# Design review: a nanobody against a Bacillota ABC transporter permease

Target, an ABC transporter permease from Bacillota (possibly a single domain): MPKTGDTFITTLKKAHLEWGNYRFTGTRDVIYGEGYLQIPRTDAKRIGIYNSNHSSSVNTFNCNSADGFLSGVTLKASGSMEAGDVYAKQFQGSGNLQIIGAWFSHISAKIGDRVKVTWTSPTEIKIEKL

Starting nanobody, numbered sequentially rather than by an antibody scheme: QVQLVESGGGMVQPGGSLRLSCAASGFTFSIYFMSWVRRAPGKGPEWVSVINGDGSMKLYADSVKGRFTISRDNAKNTLYLQMNSLKPEDTALYYCAKLPKAGGGGRPDWGQGTQVTVSS

The two are predicted to dock like this:
């Protein structure tokens, strides 16, 4: 379980930053602005960030961004639906996959940018572009 | 060429209402995040609100929550800001902004702004 002061840094990659730019299906239009914040596997294990798809543990967090753009938004820690994948792989907006993407657009995020995630309580995080 | 033209500003007494409009052209309006940003006299830019392409997600700065409503009409390529219960501290030049696609390294496109003045 995360504790106050737990922190990790993640580097923005094409898959998480630009997911909505390229994904298209016959039943779903491209969702421009769909985006995810990667949680590195070693950090998920170290901090105890569990996959909401497989775990009954707390895996939603109230999020504030340091720039004030996101204020009190709910993020969900999620990952693979496959059996045995107990750790989260990314944060996503709970109820809307464009919440994080809106922040990426607001900060003019690009591949290689770094984001610091810090727990301010067991259920609250602050995110900041470095 | 992206063009954003704001209108609807003016003078209003405290407690009054205004509706700002932003006419957009030169890009596929319906797929981009759109935002309102304001600049008060002597201050830097302050983000006010953002809306996603289909209007299903809206976020507001704490200073305007409950008083301002962002909306869009994708058939008319127009962004709106309904401002109610206006206060003197809302006095600013209000800009419409098109936010860039994430990952492209772009900057927002801005309009010229429309002045809102709230005074007795």
């Amino acid at each position: 379980m995360p504790k106050t002061g737990d922190t990790f840094i993640t580097t923005l990659k094409k898959a998480h930053l630009e997911w909505g730019n390229y994904r298209f299906t016959g039943t779903r239009d491209v969702i421009y602005g769909e985006g995810y914040l990667q949680i590195p596997r070693t950090d998920a294990k170290r901090i105890g960030i569990y996959n909401s798809n497989h775990s009954s543990s707390v895996n939603t967090f109230n999020c504030n961004s340091a720039d004030g753009f996101l204020s009190g938004v709910t993020l969900k820690a999620s990952g693979s639906m496959e059996a045995g994948d107990v750790y989260a792989k990314q944060f996503q907006g709970s109820g809307n996959l464009q919440i994080i993407g809106a922040w990426f657009s607001h900060i003019s995020a690009k591949i290689g940018d770094r984001v610091k995630v810090t727990w301010t309580s067991p259920t609250e995080i602050k995110i900041e572009k470095l | 060429q992206v063009q954003l033209v704001e209108s609807g500003g003016g003078m209003v007494q405290p407690g009054g209402s205004l509706r700002l409009s932003c006419a957009a052209s030169g890009f596929t309006f319906s797929i981009y995040f759109m935002s309102w940003v304001r600049r008060a006299p002597g201050k830097g830019p302050e983000w006010v609100s953002v809306i996603n392409g289909d209007g299903s997600m809206k976020l507001y700065a704490d200073s305007v929550k409950g008083r301002f409503t962002i909306s869009r009409d994708n058939a008319k390529n127009t962004l709106y800001l309904q401002m109610n219960s206006l206060k003197p501290e809302d006095t600013a030049l209000y800009y419409c902004a098109k936010l860039p696609k994430a990952g492209g390294g772009g900057r927002p496109d801005w309009g010229q702004g429309t002045q809102v003045t709230v005074s007795s």

All structures and binding outcomes here were computed, not measured.

## The CDR loops around target Tyr32 and Ser105

In round 1, following mutation of binder tyrosine 32 to arginine and phenylalanine 33 to glutamine, the nanobody was predicted to bind far more weakly. In CDR1, Tyr32 had rested against the target's own Tyr32, and Phe33 had covered target Gly33, Gln98, Gly101 and Ala102. The variant could not be placed reliably, perhaps because flexible polar side chains replaced both rings. The starting design remained the template, the best design so far and the basis for the next round.

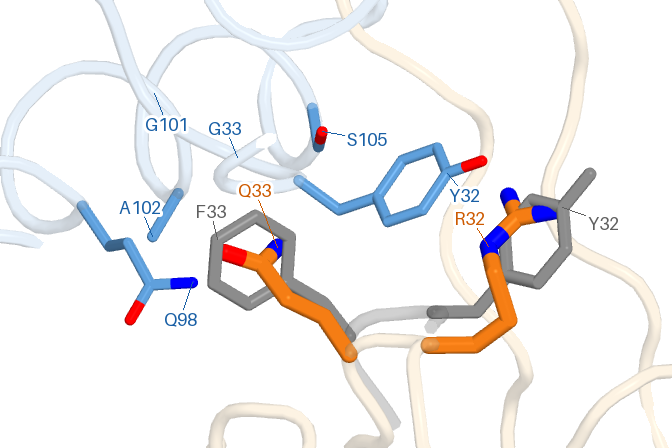
Tyrosine 32 to arginine and phenylalanine 33 to glutamine, with old side chains gray, new ones orange, and target residues including Tyr32, Gln98 and Ala102 blue. Here and below, any dashes link polar atoms that lie close in one sampled model; the text counts only contacts that most of the models share.

Introduced in round 2, lysine 101 to tyrosine in CDR3 was a neutral change for predicted binding. The ring kept the lysine's contact with target Tyr32 and added target Gly33, while binder Ser56 gained a hydrogen bond to target Asn96. Binder Tyr32 lost its contact, possibly offsetting those gains, and the mutation was not kept.

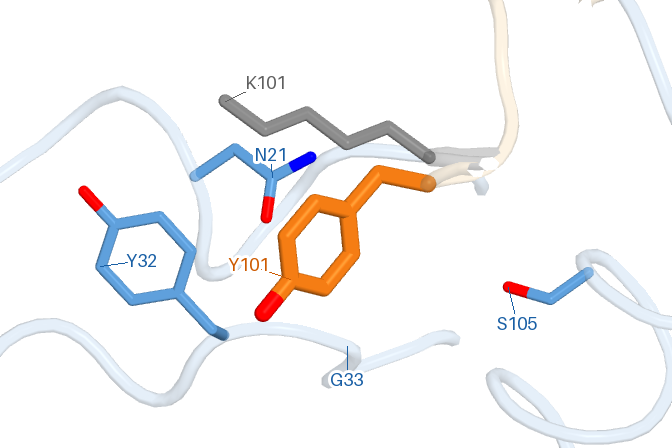
Lysine 101 to tyrosine, with target Asn21, Tyr32, Gly33 and Ser105.

For round 3, tyrosine 32 to arginine with phenylalanine 33 to threonine, the computed binding outlook was strongly negative. The same aromatic contacts were given up as in round 1, and again no dependable complex emerged. Both rounds included Arg32, so neither isolated the effect of position 33. The template stood.

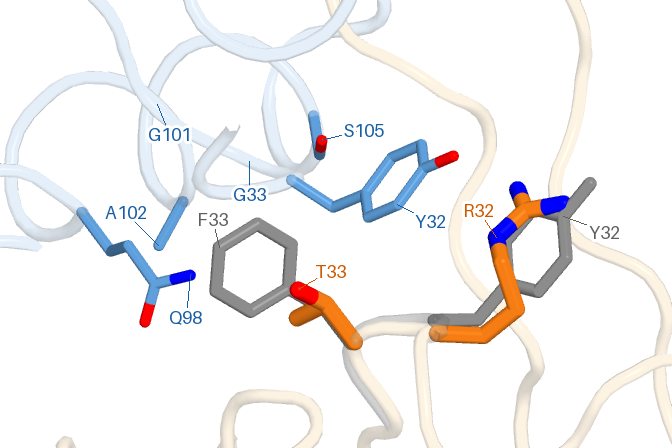
Tyrosine 32 to arginine and phenylalanine 33 to threonine, near target Tyr32, Gly33, Gln98 and Ala102.

Model output for round 4, leucine 99 to asparagine with glycine 103 to arginine, was severely impaired binding. Binder Leu99 had leaned on target Ser105, and Gly103 had formed a backbone-to-backbone hydrogen bond with target Ala109. Lost nonpolar packing or crowding at the glycine could have been responsible, but the variant's placement was too uncertain to tell. Both mutations were dropped.

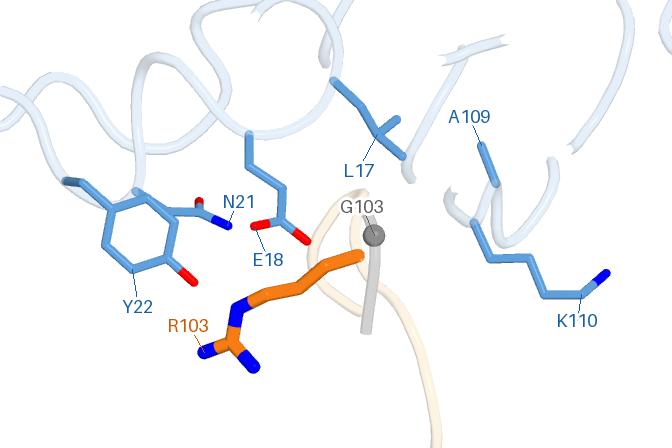
Glycine 103 to arginine, laid onto the template's pose, near target Leu17, Glu18, Asn21 and Ala109.

As long as it carried round 5's valine 50 to lysine and glycine 105 to proline, the binder was expected to fall far short of the template. Val50 in CDR2 had sat against target Phe69, whereas Gly105 had only grazed target Ala109 and Lys110. No trustworthy binding mode was found. A charge in a hydrophobic contact and a stiffened CDR3 were both plausible causes, and neither mutation was retained.

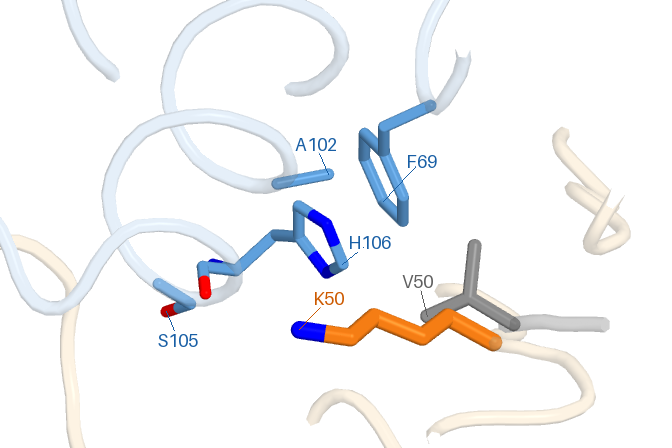
Valine 50 to lysine, with target Phe69, Ala102, Ser105 and His106.

With phenylalanine 33 to tryptophan in round 6, the binder's modelled grip was far worse, and the complex was no longer well defined. Phenylalanine had fitted against small target residues, Gly33, Gly101 and Ala102, which let a ring lie close to the backbone. This single mutation suggested that being aromatic was not enough and that the larger ring lacked room. Phe33 stayed.

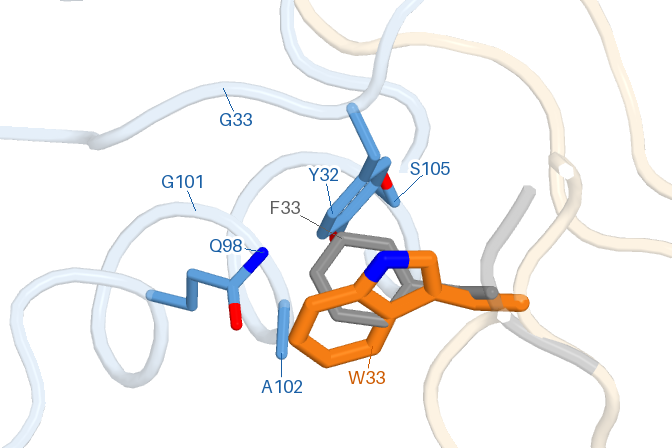
Phenylalanine 33 to tryptophan, near target Gly33, Gln98, Gly101 and Ala102.

Following proline 100 to leucine in round 7, predicted binding was much weaker. Both residues made a backbone hydrogen bond to target Ser105, so the contacts did not explain the drop. Proline restricts the backbone and may have held CDR3 in a useful shape. It remained in the template.

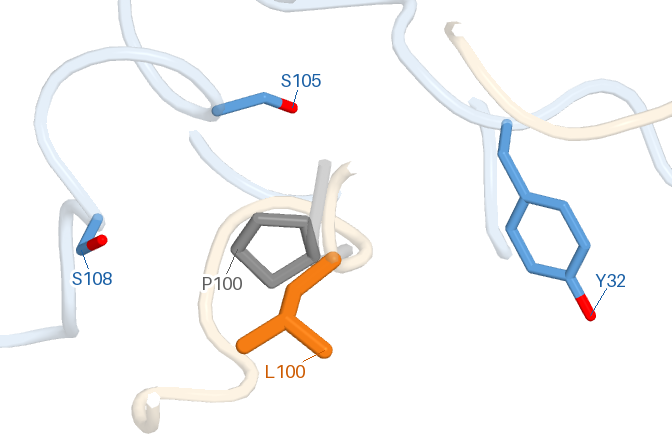
Proline 100 to leucine, with target Tyr32, Ser105 and Ser108.

Introduced into CDR1 in round 8, isoleucine 31 to phenylalanine made little difference to computed binding. Isoleucine had only brushed target Tyr32, while phenylalanine lay against target Asp29, Val30 and Tyr32 and formed a main-chain hydrogen bond with that tyrosine. Binder Phe33 also reached target Ser105. The extra contacts brought no evident advantage, and the mutation was set aside.

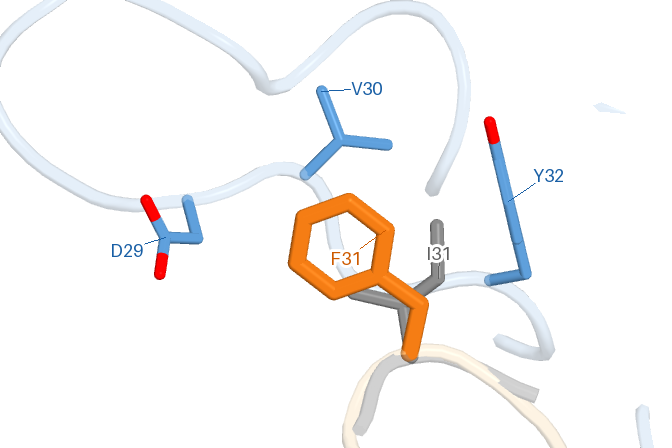
Isoleucine 31 to phenylalanine, with target Asp29, Val30 and Tyr32.

## The target surface from Asn96 to Ser105

The predicted outlook for round 9, asparagine 52 to leucine with alanine 102 to asparagine, was strongly negative. Binder Leu52 still touched target Gln98 but could not supply the asparagine's hydrogen bond. Binder Asn102 kept the alanine's contact with target Phe104, added Leu17 and Gly101, and hydrogen-bonded to Ser105. Elsewhere, binder Phe33 traded target Gln98 for Ser105, and binder Tyr32 and Met57 lost touch with target Tyr32 and Ala102, respectively. Depriving Gln98 of a polar partner may have been costly, although the mutations were not tested separately. Neither was kept.

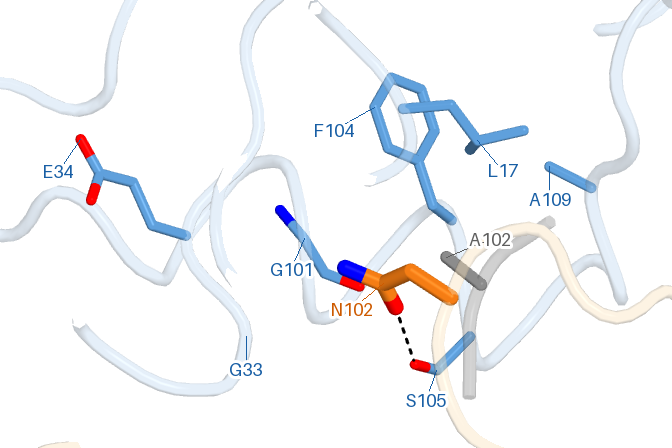
Alanine 102 to asparagine, near target Leu17, Gly101, Phe104 and Ser105.

For methionine 57 to leucine in round 10, the model returned improved binding. Methionine had contacted target Asn96, Ile99 and Ala102. Leucine settled against Gln98 and Ile99, and neighbouring binder Ser56 gained a hydrogen bond to target Asn96. A less flexible hydrophobic side chain may have seated CDR2 better on this helix. The variant became the template.

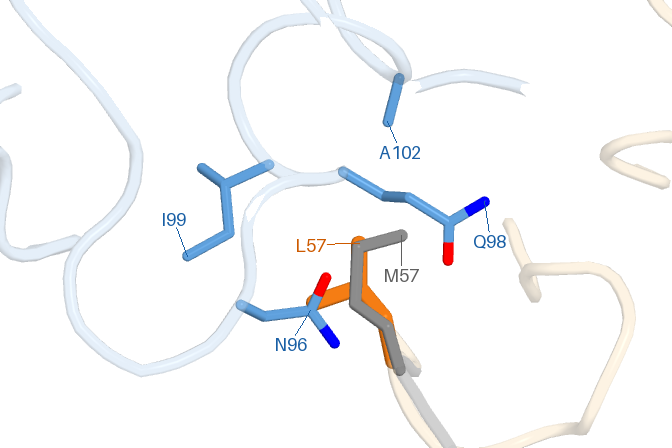
Methionine 57 to leucine, with target Asn96, Gln98, Ile99 and Ala102.

## The edges of the interface

As long as glycine 104 to serine was included, in round 11, the binder was expected to outbind the template. Glycine had skimmed target Glu18 and Ala109, serine skimmed only Ala109, and binder Gly106 lost its backbone hydrogen bond to target Ser108. These contacts did not account for the gain, though serine may have steadied a glycine-rich loop. Ser104 was carried forward alongside Leu57.

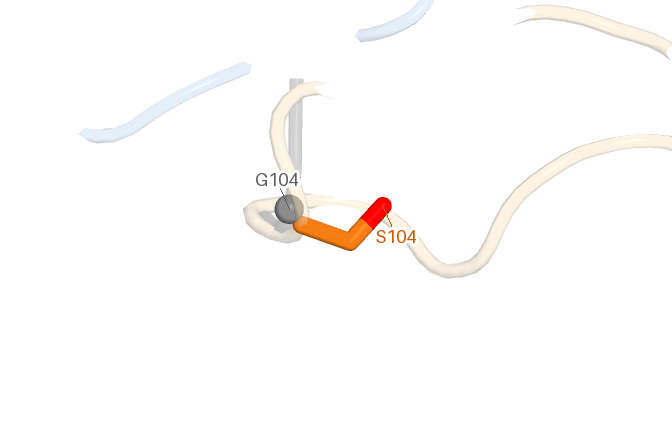
Glycine 104 to serine, with no target residue close enough to be drawn.

With threonine 28 to histidine in round 12, the predicted grip was about the same. Neither side chain made lasting contact with the target, which probably explained the indifference of this CDR1 position. The template kept Thr28.

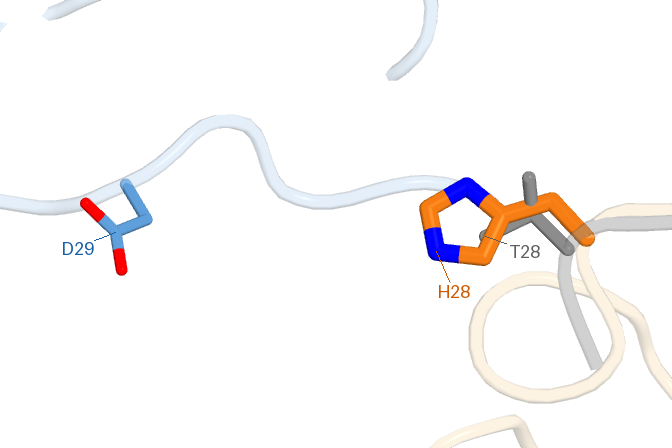
Threonine 28 to histidine, with target Asp29.

## CDR2 and CDR3 at target Gln98 and Ala109

Following asparagine 52 to serine and leucine 99 to methionine in round 13, the nanobody was predicted to bind more strongly. Ser52 gave up the asparagine's packing against target Gln98 but kept a hydrogen bond to it. Binder Asp54 and Ser56 now also bonded to Gln98, and the Ser56 backbone to target Asn96. Met99 only lightly touched target Ser105, where leucine had packed, and His106, while binder Tyr32 and Lys101 both lost contact with target Tyr32. The smaller serine may have let CDR2 gather around the glutamine's amide, but neither mutation could be credited alone. Both entered the template.

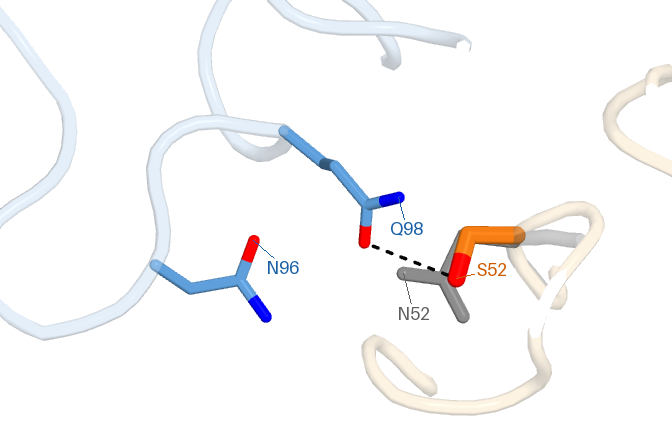
Asparagine 52 to serine, with target Asn96 and Gln98.

Introduced in round 14, glycine 103 to leucine was a setback for modelled binding. The backbone bond to target Ala109 survived and leucine reached target Leu17, Glu18 and Ile111, but binder Ala102 came away from target Phe104. Bulk here may have displaced the neighbouring part of the loop, a reading also compatible with the arginine in round 4. Gly103 stayed.

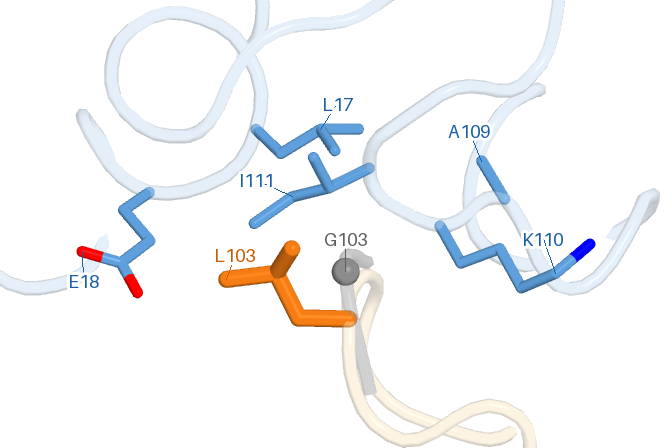
Glycine 103 to leucine, near target Leu17, Glu18, Ala109 and Ile111.

For round 15, leucine 57 to valine with proline 100 to leucine, the computed outlook was strongly negative. In this template Leu57 had lain against target Asn96, Gln98 and Ile99, whereas the shorter valine scarcely reached Asn96 and Gln98. Binder Ser52 lost its bond to Gln98 and Phe33 parted from target Gly101 and Ser105, although Ser56 gained a bond to Asn96. Leu100 kept the backbone bond to target Ser105, but it had been very damaging alone in round 7, so valine's share was unclear. Neither mutation was adopted.

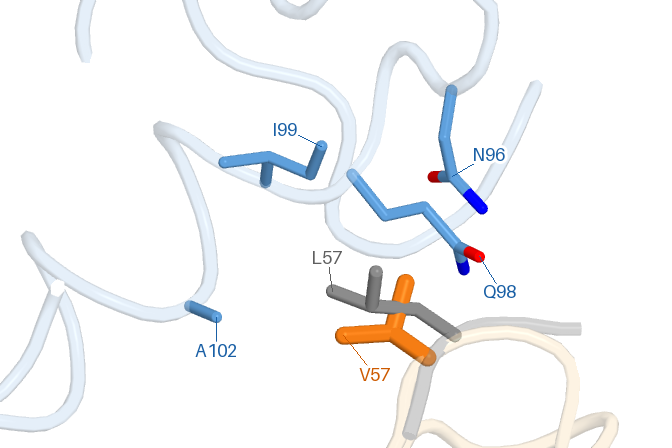
Leucine 57 to valine, with target Asn96, Gln98, Ile99 and Ala102.

## The interface as a whole

The best design was the round 13 variant, predicted to bind far better than the start. It combined asparagine 52 to serine, methionine 57 to leucine, leucine 99 to methionine and glycine 104 to serine.

Its sequence: QVQLVESGGGMVQPGGSLRLSCAASGFTFSIYFMSWVRRAPGKGPEWVSVISGDGSLKLYADSVKGRFTISRDNAKNTLYLQMNSLKPEDTALYYCAKMPKAGSGGRPDWGQGTQVTVSS

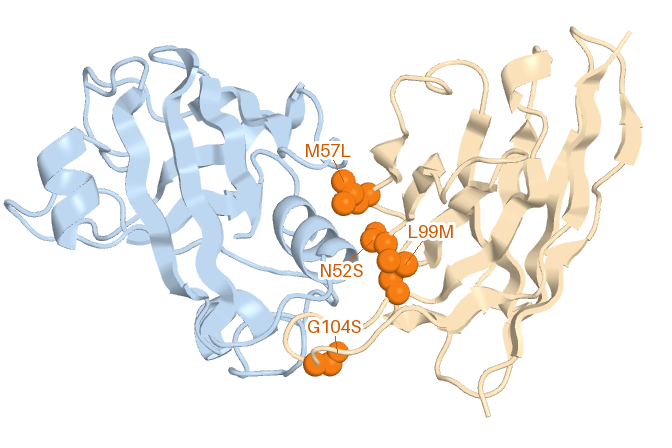
The final complex, with the target pale blue, the binder pale orange, and side chains that differ from the start as orange spheres.

On the target helix, the predictions favored phenylalanine at binder position 33, lying over target Gly101 and Ala102, and leucine at 57, against target Ile99. Beside them, the short polar side chains of binder Ser52, Asp54 and Ser56 hydrogen-bonded to target Gln98. Binder Trp47, Val50 and Leu59 gave target Phe69 a hydrophobic surface, and binder Asp62 bonded to target Ser71, though none of these was varied alone.

In CDR3, the predictions favored proline at 100, glycine at 103 and serine at 104, with methionine at 99 supported only alongside Ser52. Binder Ala102 rested against target Leu17 and Phe104. Much of this loop's contact ran through its backbone: in the final model, Pro100, Ala102, Gly103 and Gly106 bonded to target Ser105, Asn21, Ala109 and Ser108, respectively.

The clearest substitutions to avoid were tryptophan at 33 and leucine at 100 or 103. Paired mutations also cautioned against replacing both CDR1 rings with polar side chains, placing lysine at 50, or removing the hydrogen-bonding group at 52. Aromatic side chains at 31 and 101 touched more of the target without improving predicted binding.